Antibody recognition of a HicA family toxin

The target was a bacterial toxin of the HicA family, part of a type II toxin-antitoxin system. Its binding site combined a helical face, a neighbouring loop and a stretch of strand, together with the end of the chain.

Target sequence: MSEFLELKRNEFEAFLLRFSRPGSLKFRNNKWVGLNREGKPFTVHVKHGSTRKYPPPLIKAVAKDLKVSLEEFQEWHKNL

Starting antibody Fv: VH: QVQLQESGPGLVKPSETLSLTCTVSGFSIRLFAWHWVRQAPGKGLEWLGVIYNPERAQYNTPFTSRLTISVDTSKNQFSLKLSSVTAADTAVYYCARLEGMALDHWGQGTLVTVSS VL: EIVLTQSPDFQSVTPKEKVTITCRASQSIYDDLHWYQQKPDQSPKLLIKHASTLQSGIPSRFSGSGSGTDFTLTINSLEAEDAATYYCQQSASATWTFGQGTKLEIK

The two are predicted to dock like this:
């Protein structure tokens, strides 16, 4: 019922931008890198090959690294 | 298709506030980060700042005391206010969209002249 | 502040020739370097992102290379429509900067 959802590529980039520290998000060596809200580094590896959608298990893992609760994710996603 | 359009007064008096709006069509303003860039006549491009989706902003260092970037999601617009302007702020002002960490769409630009 | 220095400032070139424009960063910016084309009285247009990735819709005669501090934009067979000013831009720091620009004219 209340779960993390699949994101399209542009929604995923917006998710990382929204919940990383301003100016910290970079795309380097096929990886997203940045600082979460607590100032700790995170990395998201881009799988080999094209990825148009990011599945819920990945979104849940990324949210954990960003220190984003399910409630915060749902509120953000609802306002897309 | 995504389009960005700058609007606002083309003439601003010194010491007053320059105010511009960028209207976004074809995409939700909540999905991308939105930038302002300017270009003084005959000069190169100068990055001013960004507003992240939804309400986080980062400004270029010289502008931190004078620049405000804001968003109005109900109108699908974002805005720039630059206070205490001088002739040095005369430029073409562009709004632009961040996608894939590069500026993939730009408005047509609007010339703002700071003059008495 | 990361300074980007382009070379040359200006070049007059013959159609069909290969053109090389360089951008040098004052410190390492990894591959966080992007190239834009600006024709007179027009907005900038993204050509290359992340040093070497060609933007969708850009002709394959354009290519980019480099990492760290030294970057190159190449136009392999110049066409008349390529007369423009070219800018490099870094996104490695929280504050973005552009190079001073390289103007290409057709002879």
């Amino acid at each position: 019922m209340s779960e993390f959802l699949e994101l399209k590529r542009n929604e995923f980039e917006a998710f990382l931008l929204r919940f990383s520290r301003p100016g910290s998000l970079k795309f380097r060596n096929n990886k997203w890198v940045g600082l979460n809200r607590e100032g700790k580094p995170f990395t998201v590896h881009v799988k080999h090959g094209s990825t148009r959608k990011y599945p819920p298990p990945l979104i849940k893992a990324v949210a954990k690294d960003l220190k984003v609760s399910l409630e915060e994710f749902q509120e953000w996603h609802k306002n897309l | 298709q995504v389009q960005l359009q700058e609007s606002g007064p083309g003439l601003v008096k010194p010491s007053e506030t320059l105010s511009l709006t960028c209207t976004v069509s074809g995409f939700s303003i909540r999905l991308f980060a939105w930038h302002w860039v300017r270009q003084a006549p005959g000069k190169g491009l100068e990055w001013l700042g960004v507003i992240y989706n939804p309400e986080r902003a980062q400004y270029n260092t010289p502008f931190t005391s004078r620049l405000t970037i804001s968003v109005d999601t109900s109108k699908n617009q974002f805005s720039l206010k630059l206070s205490s302007v001088t002739a040095a702020d005369t430029a073409v002002y562009y709004c632009a969209r961040l996608e894939g960490m590069a500026l993939d769409h730009w408005g047509q630009g609007t010339l703002v002249t700071v003059s008495s | 502040e990361i300074v980007l220095t382009q070379s040359p400032d200006f070049q007059s070139v013959t159609p069909k020739e290969k053109v090389t424009i360089t951008c040098r960063a004052s410190q390492s910016i990894y591959d966080d370097l992007h190239w834009y084309q600006q024709k007179p009285d027009q907005s900038p247009k993204l050509l290359i992102k992340h040093a070497s990735t060609l933007q969708s819709g850009i002709p394959s005669r354009f290519s980019g290379s480099g990492s760290g501090t030294d970057f190159t934009l190449t136009i392999n067979s110049l066409e008349a429509e390529d007369a423009a000013t070219y800018y490099c831009q870094q996104s490695a720091s929280a504050t973005w900067t552009f190079g001073q620009g390289t103007k290409l004219e057709i002879k």

Residues are numbered sequentially along each chain, and those of the antibody are marked heavy or light. All structures and binding effects described here were inferred by computation, and none was measured.

In the starting model, the heavy chain covered the target's helical face from Asn10 to Arg18, the loop around Pro22, and the terminal Asn79 and Leu80. The light chain lay against the target strand from Lys26 to Arg28. Each step made one or two swaps in the current lead, the best design up to that point, and was judged against it.

Step 1. Heavy Asn53→Arg in CDR-H2 and heavy Glu99→Lys in CDR-H3 together left predicted binding about level. Where the asparagine had only grazed target Arg18, the arginine packed against it and hydrogen-bonded to its backbone, but brought two positive charges together. The lysine removed a like-charge pairing with target Glu13 while making little contact itself. Benefits and costs may have cancelled, and neither swap was kept.

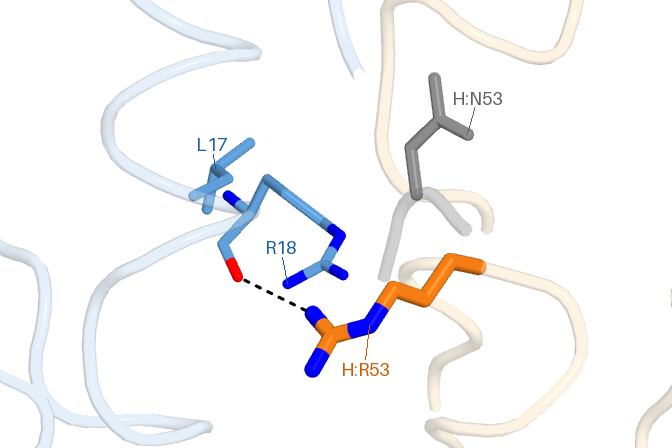
Heavy Asn53→Arg beside target Leu17 and Arg18, with the old side chain in gray, the new one in orange and target residues in blue. Throughout, dashed lines are the polar contacts of just the one model drawn; the description keeps to bonds found in a majority of the models.

Step 2. Heavy Ala33→Val in CDR-H1 gave a large predicted loss. The alanine had lightly touched target Leu17, and the variant could not be placed reliably on the target. A branched side chain may have been too bulky for the position.

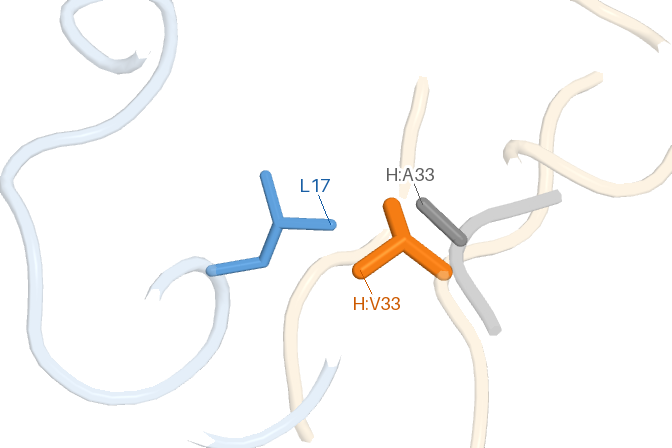
Heavy Ala33→Val next to target Leu17.

Step 3. With heavy Tyr52→Arg in CDR-H2 and heavy Gly100→Ala in CDR-H3, the design underperformed severely in silico. The tyrosine had rested on target Leu17 and Pro22 and hydrogen-bonded to the backbone of Gly23, while the glycine backbone had bonded to target Glu13. No dependable model of the new complex emerged. Either a charge on a nonpolar patch or an added methyl group in a close-fitting loop could have been responsible.

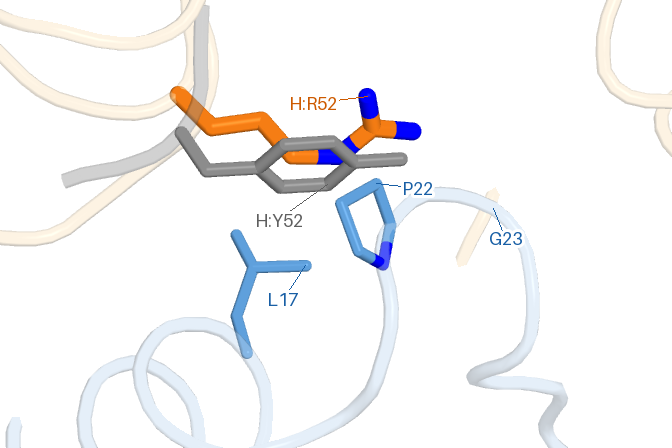
Heavy Tyr52→Arg with target Leu17, Pro22 and Gly23.

Step 4. Pairing heavy Tyr52→Met with light Asp31→Arg in CDR-L1 produced a large predicted loss. The variant's binding geometry was uncertain. Methionine lacked the tyrosine's hydrogen-bonding hydroxyl, and the arginine reversed a charge that had sat loosely beside target Phe27, Arg28 and Asn29. Both were plausible costs, but they could not be separated.

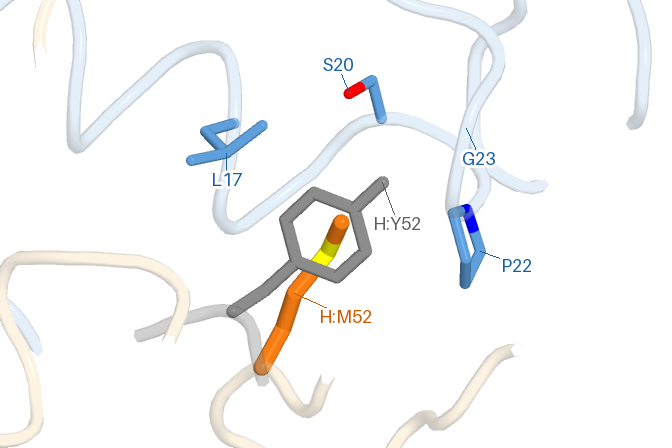
Heavy Tyr52→Met among target Leu17, Ser20, Pro22 and Gly23.

Step 5. Heavy Tyr52→Glu combined with light Asp31→Asn underperformed the current lead in silico. The model again gave no trustworthy contacts. A carboxylate was probably a poor match for target Leu17 and Pro22, although removing the light chain's negative charge near target Arg28 may also have mattered.

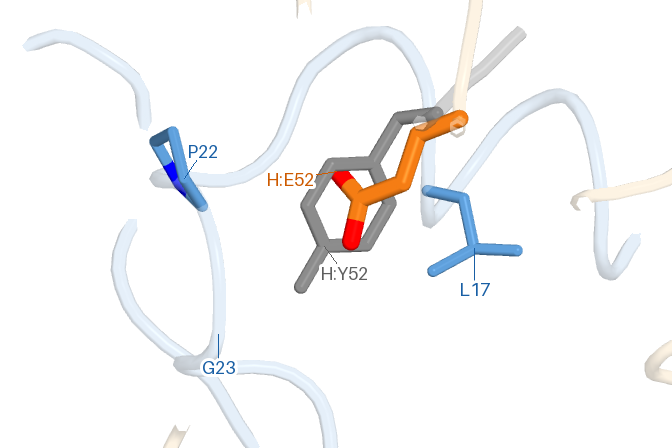
Heavy Tyr52→Glu near target Leu17, Pro22 and Gly23.

Step 6. Light Tyr30→Arg in CDR-L1 led to a steep predicted loss. The tyrosine had lain against target Arg28, an arrangement that generally suits an aromatic ring and a flat, positive guanidinium group. A second arginine might have turned that attraction into repulsion, though the variant's placement was too uncertain to show it.

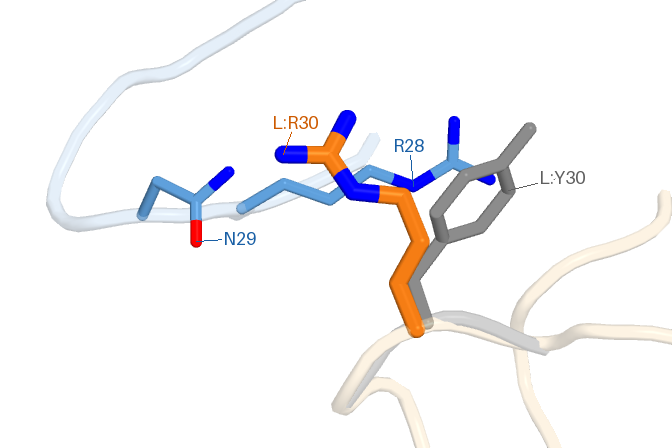
Light Tyr30→Arg near target Arg28 and Asn29, with the variant superimposed on the earlier design's pose.

Step 7. For heavy Arg30→Asn in CDR-H1, the result was a predicted loss. The arginine had packed against target Asn79 and hydrogen-bonded to its backbone. The shorter asparagine may have been unable to span that distance, but its contacts could not be established. The starting design remained the current lead.

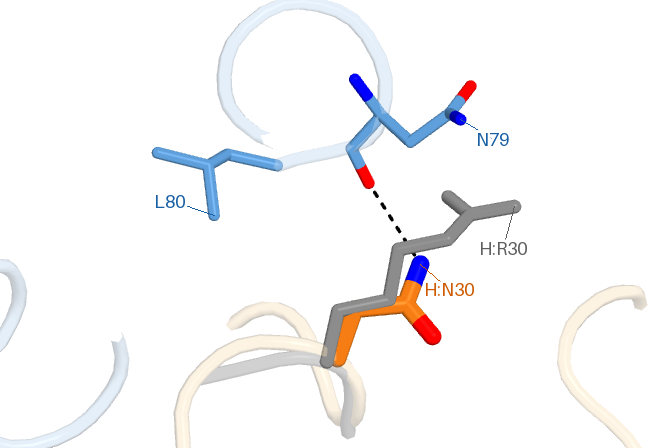
Heavy Arg30→Asn with target Asn79 and Leu80.

Step 8. Heavy Gln58→Leu in CDR-H2 and light Ala92→Gly in CDR-L3 brought a large predicted gain, and both were carried forward. The leucine settled against target Pro22, which the glutamine had scarcely reached. The backbone hydrogen bond from light position 92 moved from target Lys26 to Arg28, and light Ala94 gained contact with target Gly23. Better nonpolar packing and a more pliable loop were both reasonable explanations, and neither swap could be credited alone.

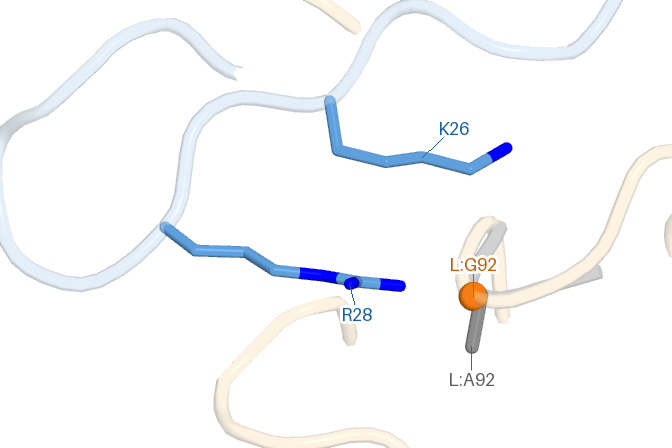
Light Ala92→Gly beside target Lys26 and Arg28.

Step 9. Heavy Tyr52→Gln with heavy Glu99→Trp made no appreciable difference in silico, and the pair was set aside. The glutamine kept contact with target Leu17 and hydrogen-bonded to the backbones of Leu17 and Gly23. The tryptophan replaced a like-charge pairing with packing against target Arg9, Asn10 and Glu13. Meanwhile, heavy Leu98 lost its contact with target Leu17, and light Asp31 and His50 lost their bonds to the backbones of target Asn29 and Phe27. The exchange appeared even, so tyrosine was replaceable at heavy position 52, at least in this combination.

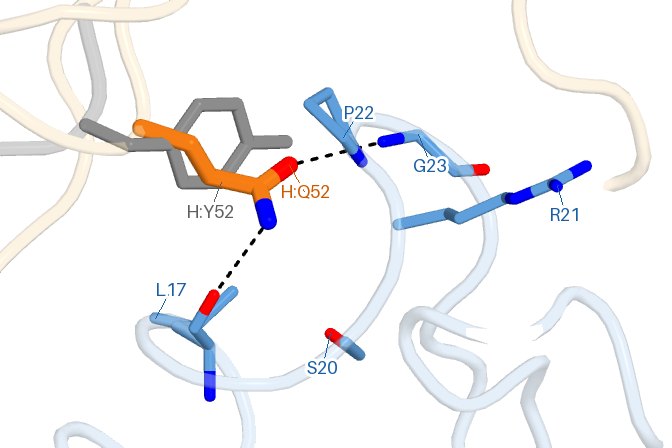
Heavy Tyr52→Gln with target Leu17 and the loop from Ser20 to Gly23.

Step 10. The swap light His50→Met in CDR-L2 underperformed by a wide margin in silico. The histidine had both leaned on target Phe27 and hydrogen-bonded to its backbone. A flexible, nonpolar methionine was unlikely to fill both roles, though no reliable structure was available to confirm this.

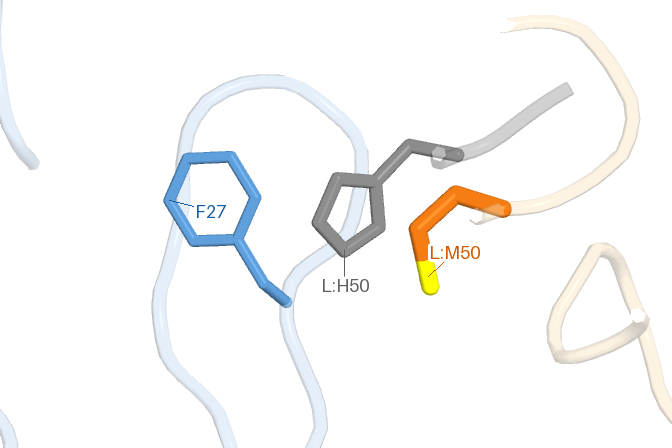
Light His50→Met next to target Phe27.

Step 11. After heavy Leu31→Ile in CDR-H1, predicted binding was essentially unchanged. The isoleucine kept the contact with target Ala14 but gave up the one with Leu80, while heavy Pro54 came to rest on target Arg18. The position seemed to accept either aliphatic shape, and the leucine stayed.

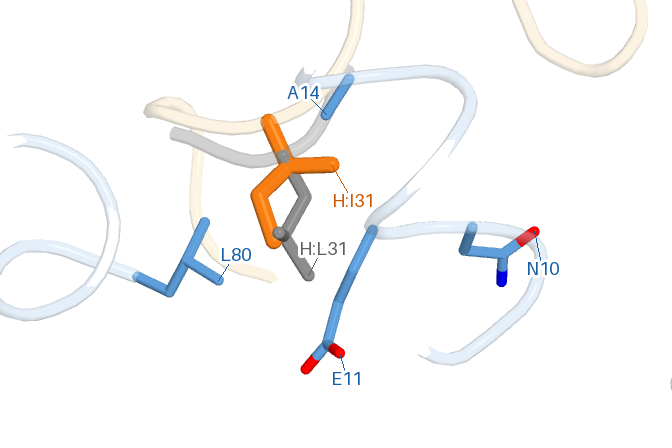
Heavy Leu31→Ile among target Asn10, Glu11, Ala14 and Leu80.

Step 12. Light Gly92→Gln caused a large predicted loss. Its backbone hydrogen bond returned from target Arg28 to Lys26, the partner it had used with alanine. Light Asp31 and Ser93 lost their hydrogen bonds to target Asn29 and Lys26, and light Ala94 left target Gly23. Since heavy Leu58 was still present, the result suggested that glycine mattered in its own right, perhaps by allowing a loop shape that side chains disfavored.

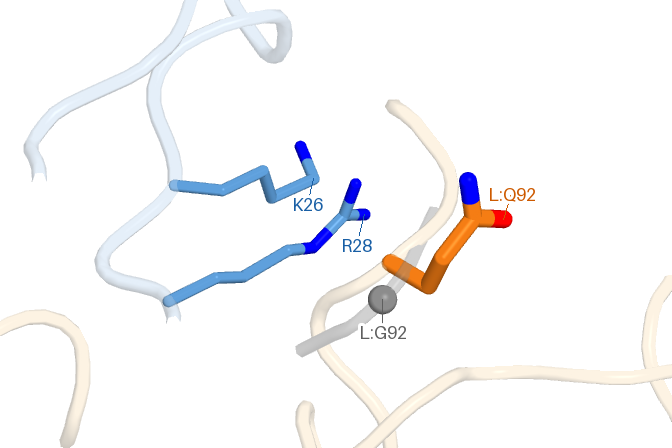
Light Gly92→Gln beside target Lys26 and Arg28.

Step 13. Heavy Asn53→Asp outperformed the current lead in silico and was adopted. A marginal contact with target Arg18 became a salt bridge. Because the two side chains were nearly the same size, the complementary charge was the likely source of the gain.

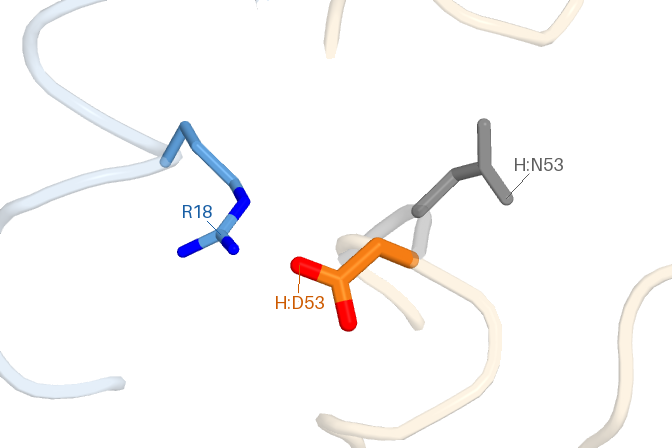
Heavy Asn53→Asp facing target Arg18.

Step 14. Light Asp31→Trp underperformed badly in silico. The tryptophan packed against target Asn29, in a region the aspartate had only skirted, but light Ser93 lost its hydrogen bond to target Lys26 and heavy Arg30 lost contact with target Leu80. The large ring may have shifted the antibody's seating, and the missing negative charge near target Arg28 may have added to the cost.

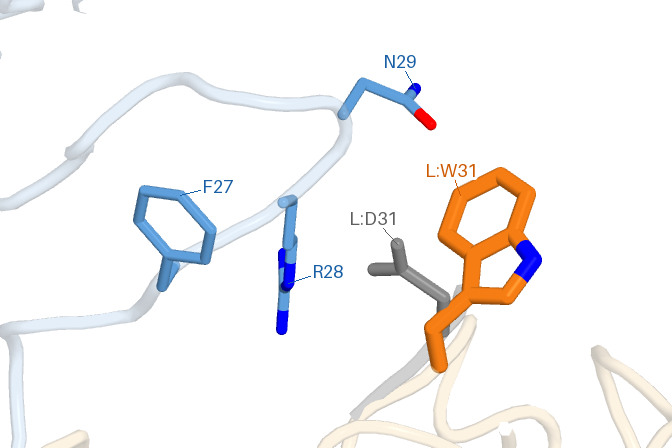
Light Asp31→Trp with target Phe27, Arg28 and Asn29.

Step 15. The variant carrying light Tyr30→His roughly matched the current lead in silico and did not replace it. Histidine lay against target Arg28 as tyrosine had. Taken with the loss for arginine in step 6, this pointed to a preference for a flat aromatic ring, with little need for the hydroxyl.

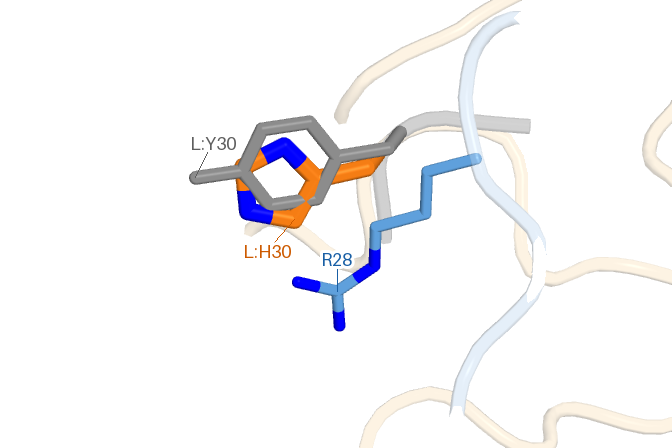
Light Tyr30→His next to target Arg28.

Step 16. Heavy Met101→Phe in CDR-H3 resulted in a predicted loss. The phenylalanine retained the methionine's contacts with target Leu25 and Trp32 and added Glu13, Lys26 and Phe27, while heavy Arg30 parted from target Leu80. The wider contact did not explain the outcome, although a rigid ring may have fitted less easily than a flexible chain.

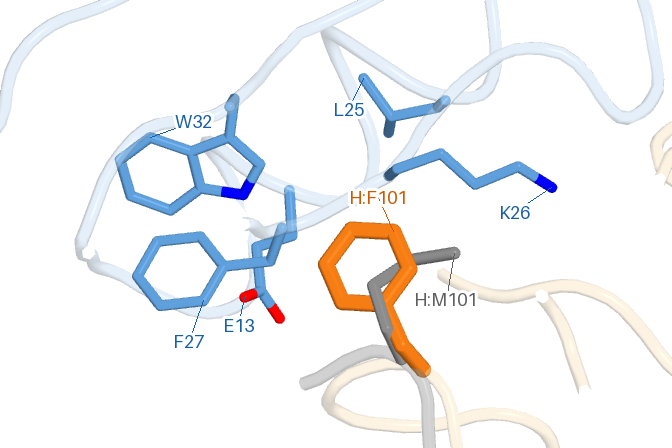
Heavy Met101→Phe among target Glu13, Leu25, Lys26, Phe27 and Trp32.

Step 17. With heavy Ala33→Phe, the predicted loss was large. The ring reached target Ala14, Leu17 and Arg18, and heavy Asp53 gained packing against that arginine. However, heavy Arg56 lost its hydrogen bond to the backbone of target Leu17, and heavy Arg30 lost contact with target Leu80. As valine had also fared poorly, there appeared to be little room beyond alanine's methyl group.

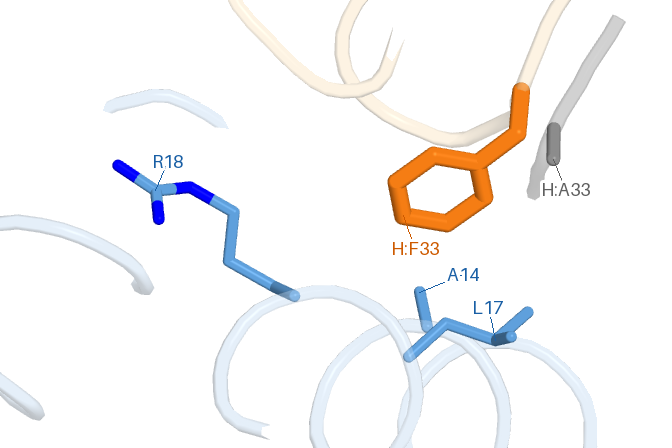
Heavy Ala33→Phe with target Ala14, Leu17 and Arg18.

Step 18. Heavy Phe32→Tyr in CDR-H1 yielded a predicted gain and was kept. The phenylalanine had touched target Asn10 and Glu13. The tyrosine no longer packed against the glutamate, but stayed on the asparagine and added a hydrogen bond to it. The hydroxyl probably gave this polar residue a partner that the bare ring could not supply.

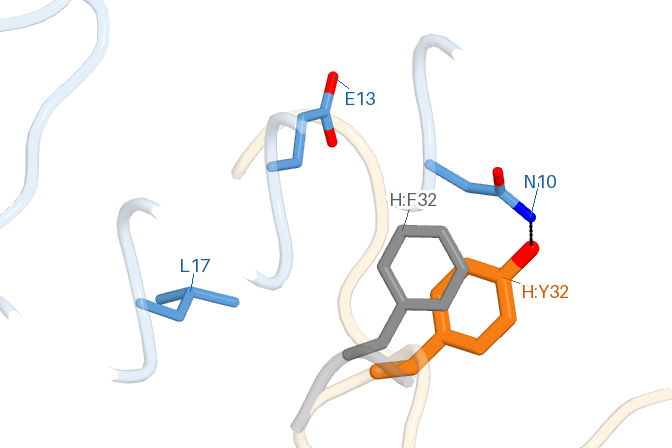
Heavy Phe32→Tyr near target Asn10, Glu13 and Leu17.

The design from step 18 ranked highest in the series and far outperformed the starting antibody in silico. It carried heavy Phe32→Tyr, Asn53→Asp and Gln58→Leu, together with light Ala92→Gly, and its interface was modelled with confidence.

Final antibody Fv: VH: QVQLQESGPGLVKPSETLSLTCTVSGFSIRLYAWHWVRQAPGKGLEWLGVIYDPERALYNTPFTSRLTISVDTSKNQFSLKLSSVTAADTAVYYCARLEGMALDHWGQGTLVTVSS VL: EIVLTQSPDFQSVTPKEKVTITCRASQSIYDDLHWYQQKPDQSPKLLIKHASTLQSGIPSRFSGSGSGTDFTLTINSLEAEDAATYYCQQSGSATWTFGQGTKLEIK

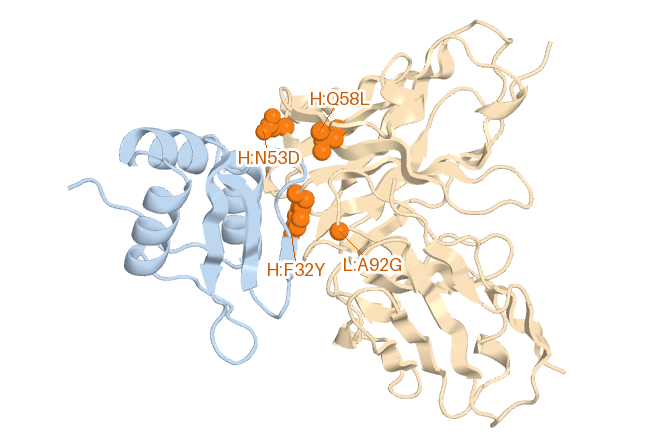
The whole final complex, with the target in pale blue, the antibody in pale orange and the side chains that differ from the start as orange spheres.

On the target's helical face and loop, the predictions favored specific polar partners around a nonpolar centre. Heavy Tyr32 offered a hydrogen bond to target Asn10, heavy Asp53 a negative charge to target Arg18, and heavy Arg30 a long reach to the backbone of target Asn79. Heavy Tyr52, Leu58 and Leu98 covered target Leu17 and Pro22, while the flexible heavy Met101 met target Leu25 and Trp32.

Along the strand, the predictions favored an aromatic ring at light position 30 against target Arg28, which also formed a salt bridge with the unvaried light Asp32. They preferred a ring able to hydrogen-bond, light His50, at target Phe27, and glycine at light position 92, where the loop bonded to the strand through its backbone.

The models disfavored larger residues at heavy position 33 and light position 92, phenylalanine at heavy position 101, tryptophan at light position 31, methionine at light position 50 and arginine at light position 30. Arginine, methionine and glutamate at heavy position 52 were also suspect, though each was tested only alongside another swap. Overall, predicted binding benefited more from a well-placed charge or hydrogen bond than from bulk that added contacts while displacing existing ones.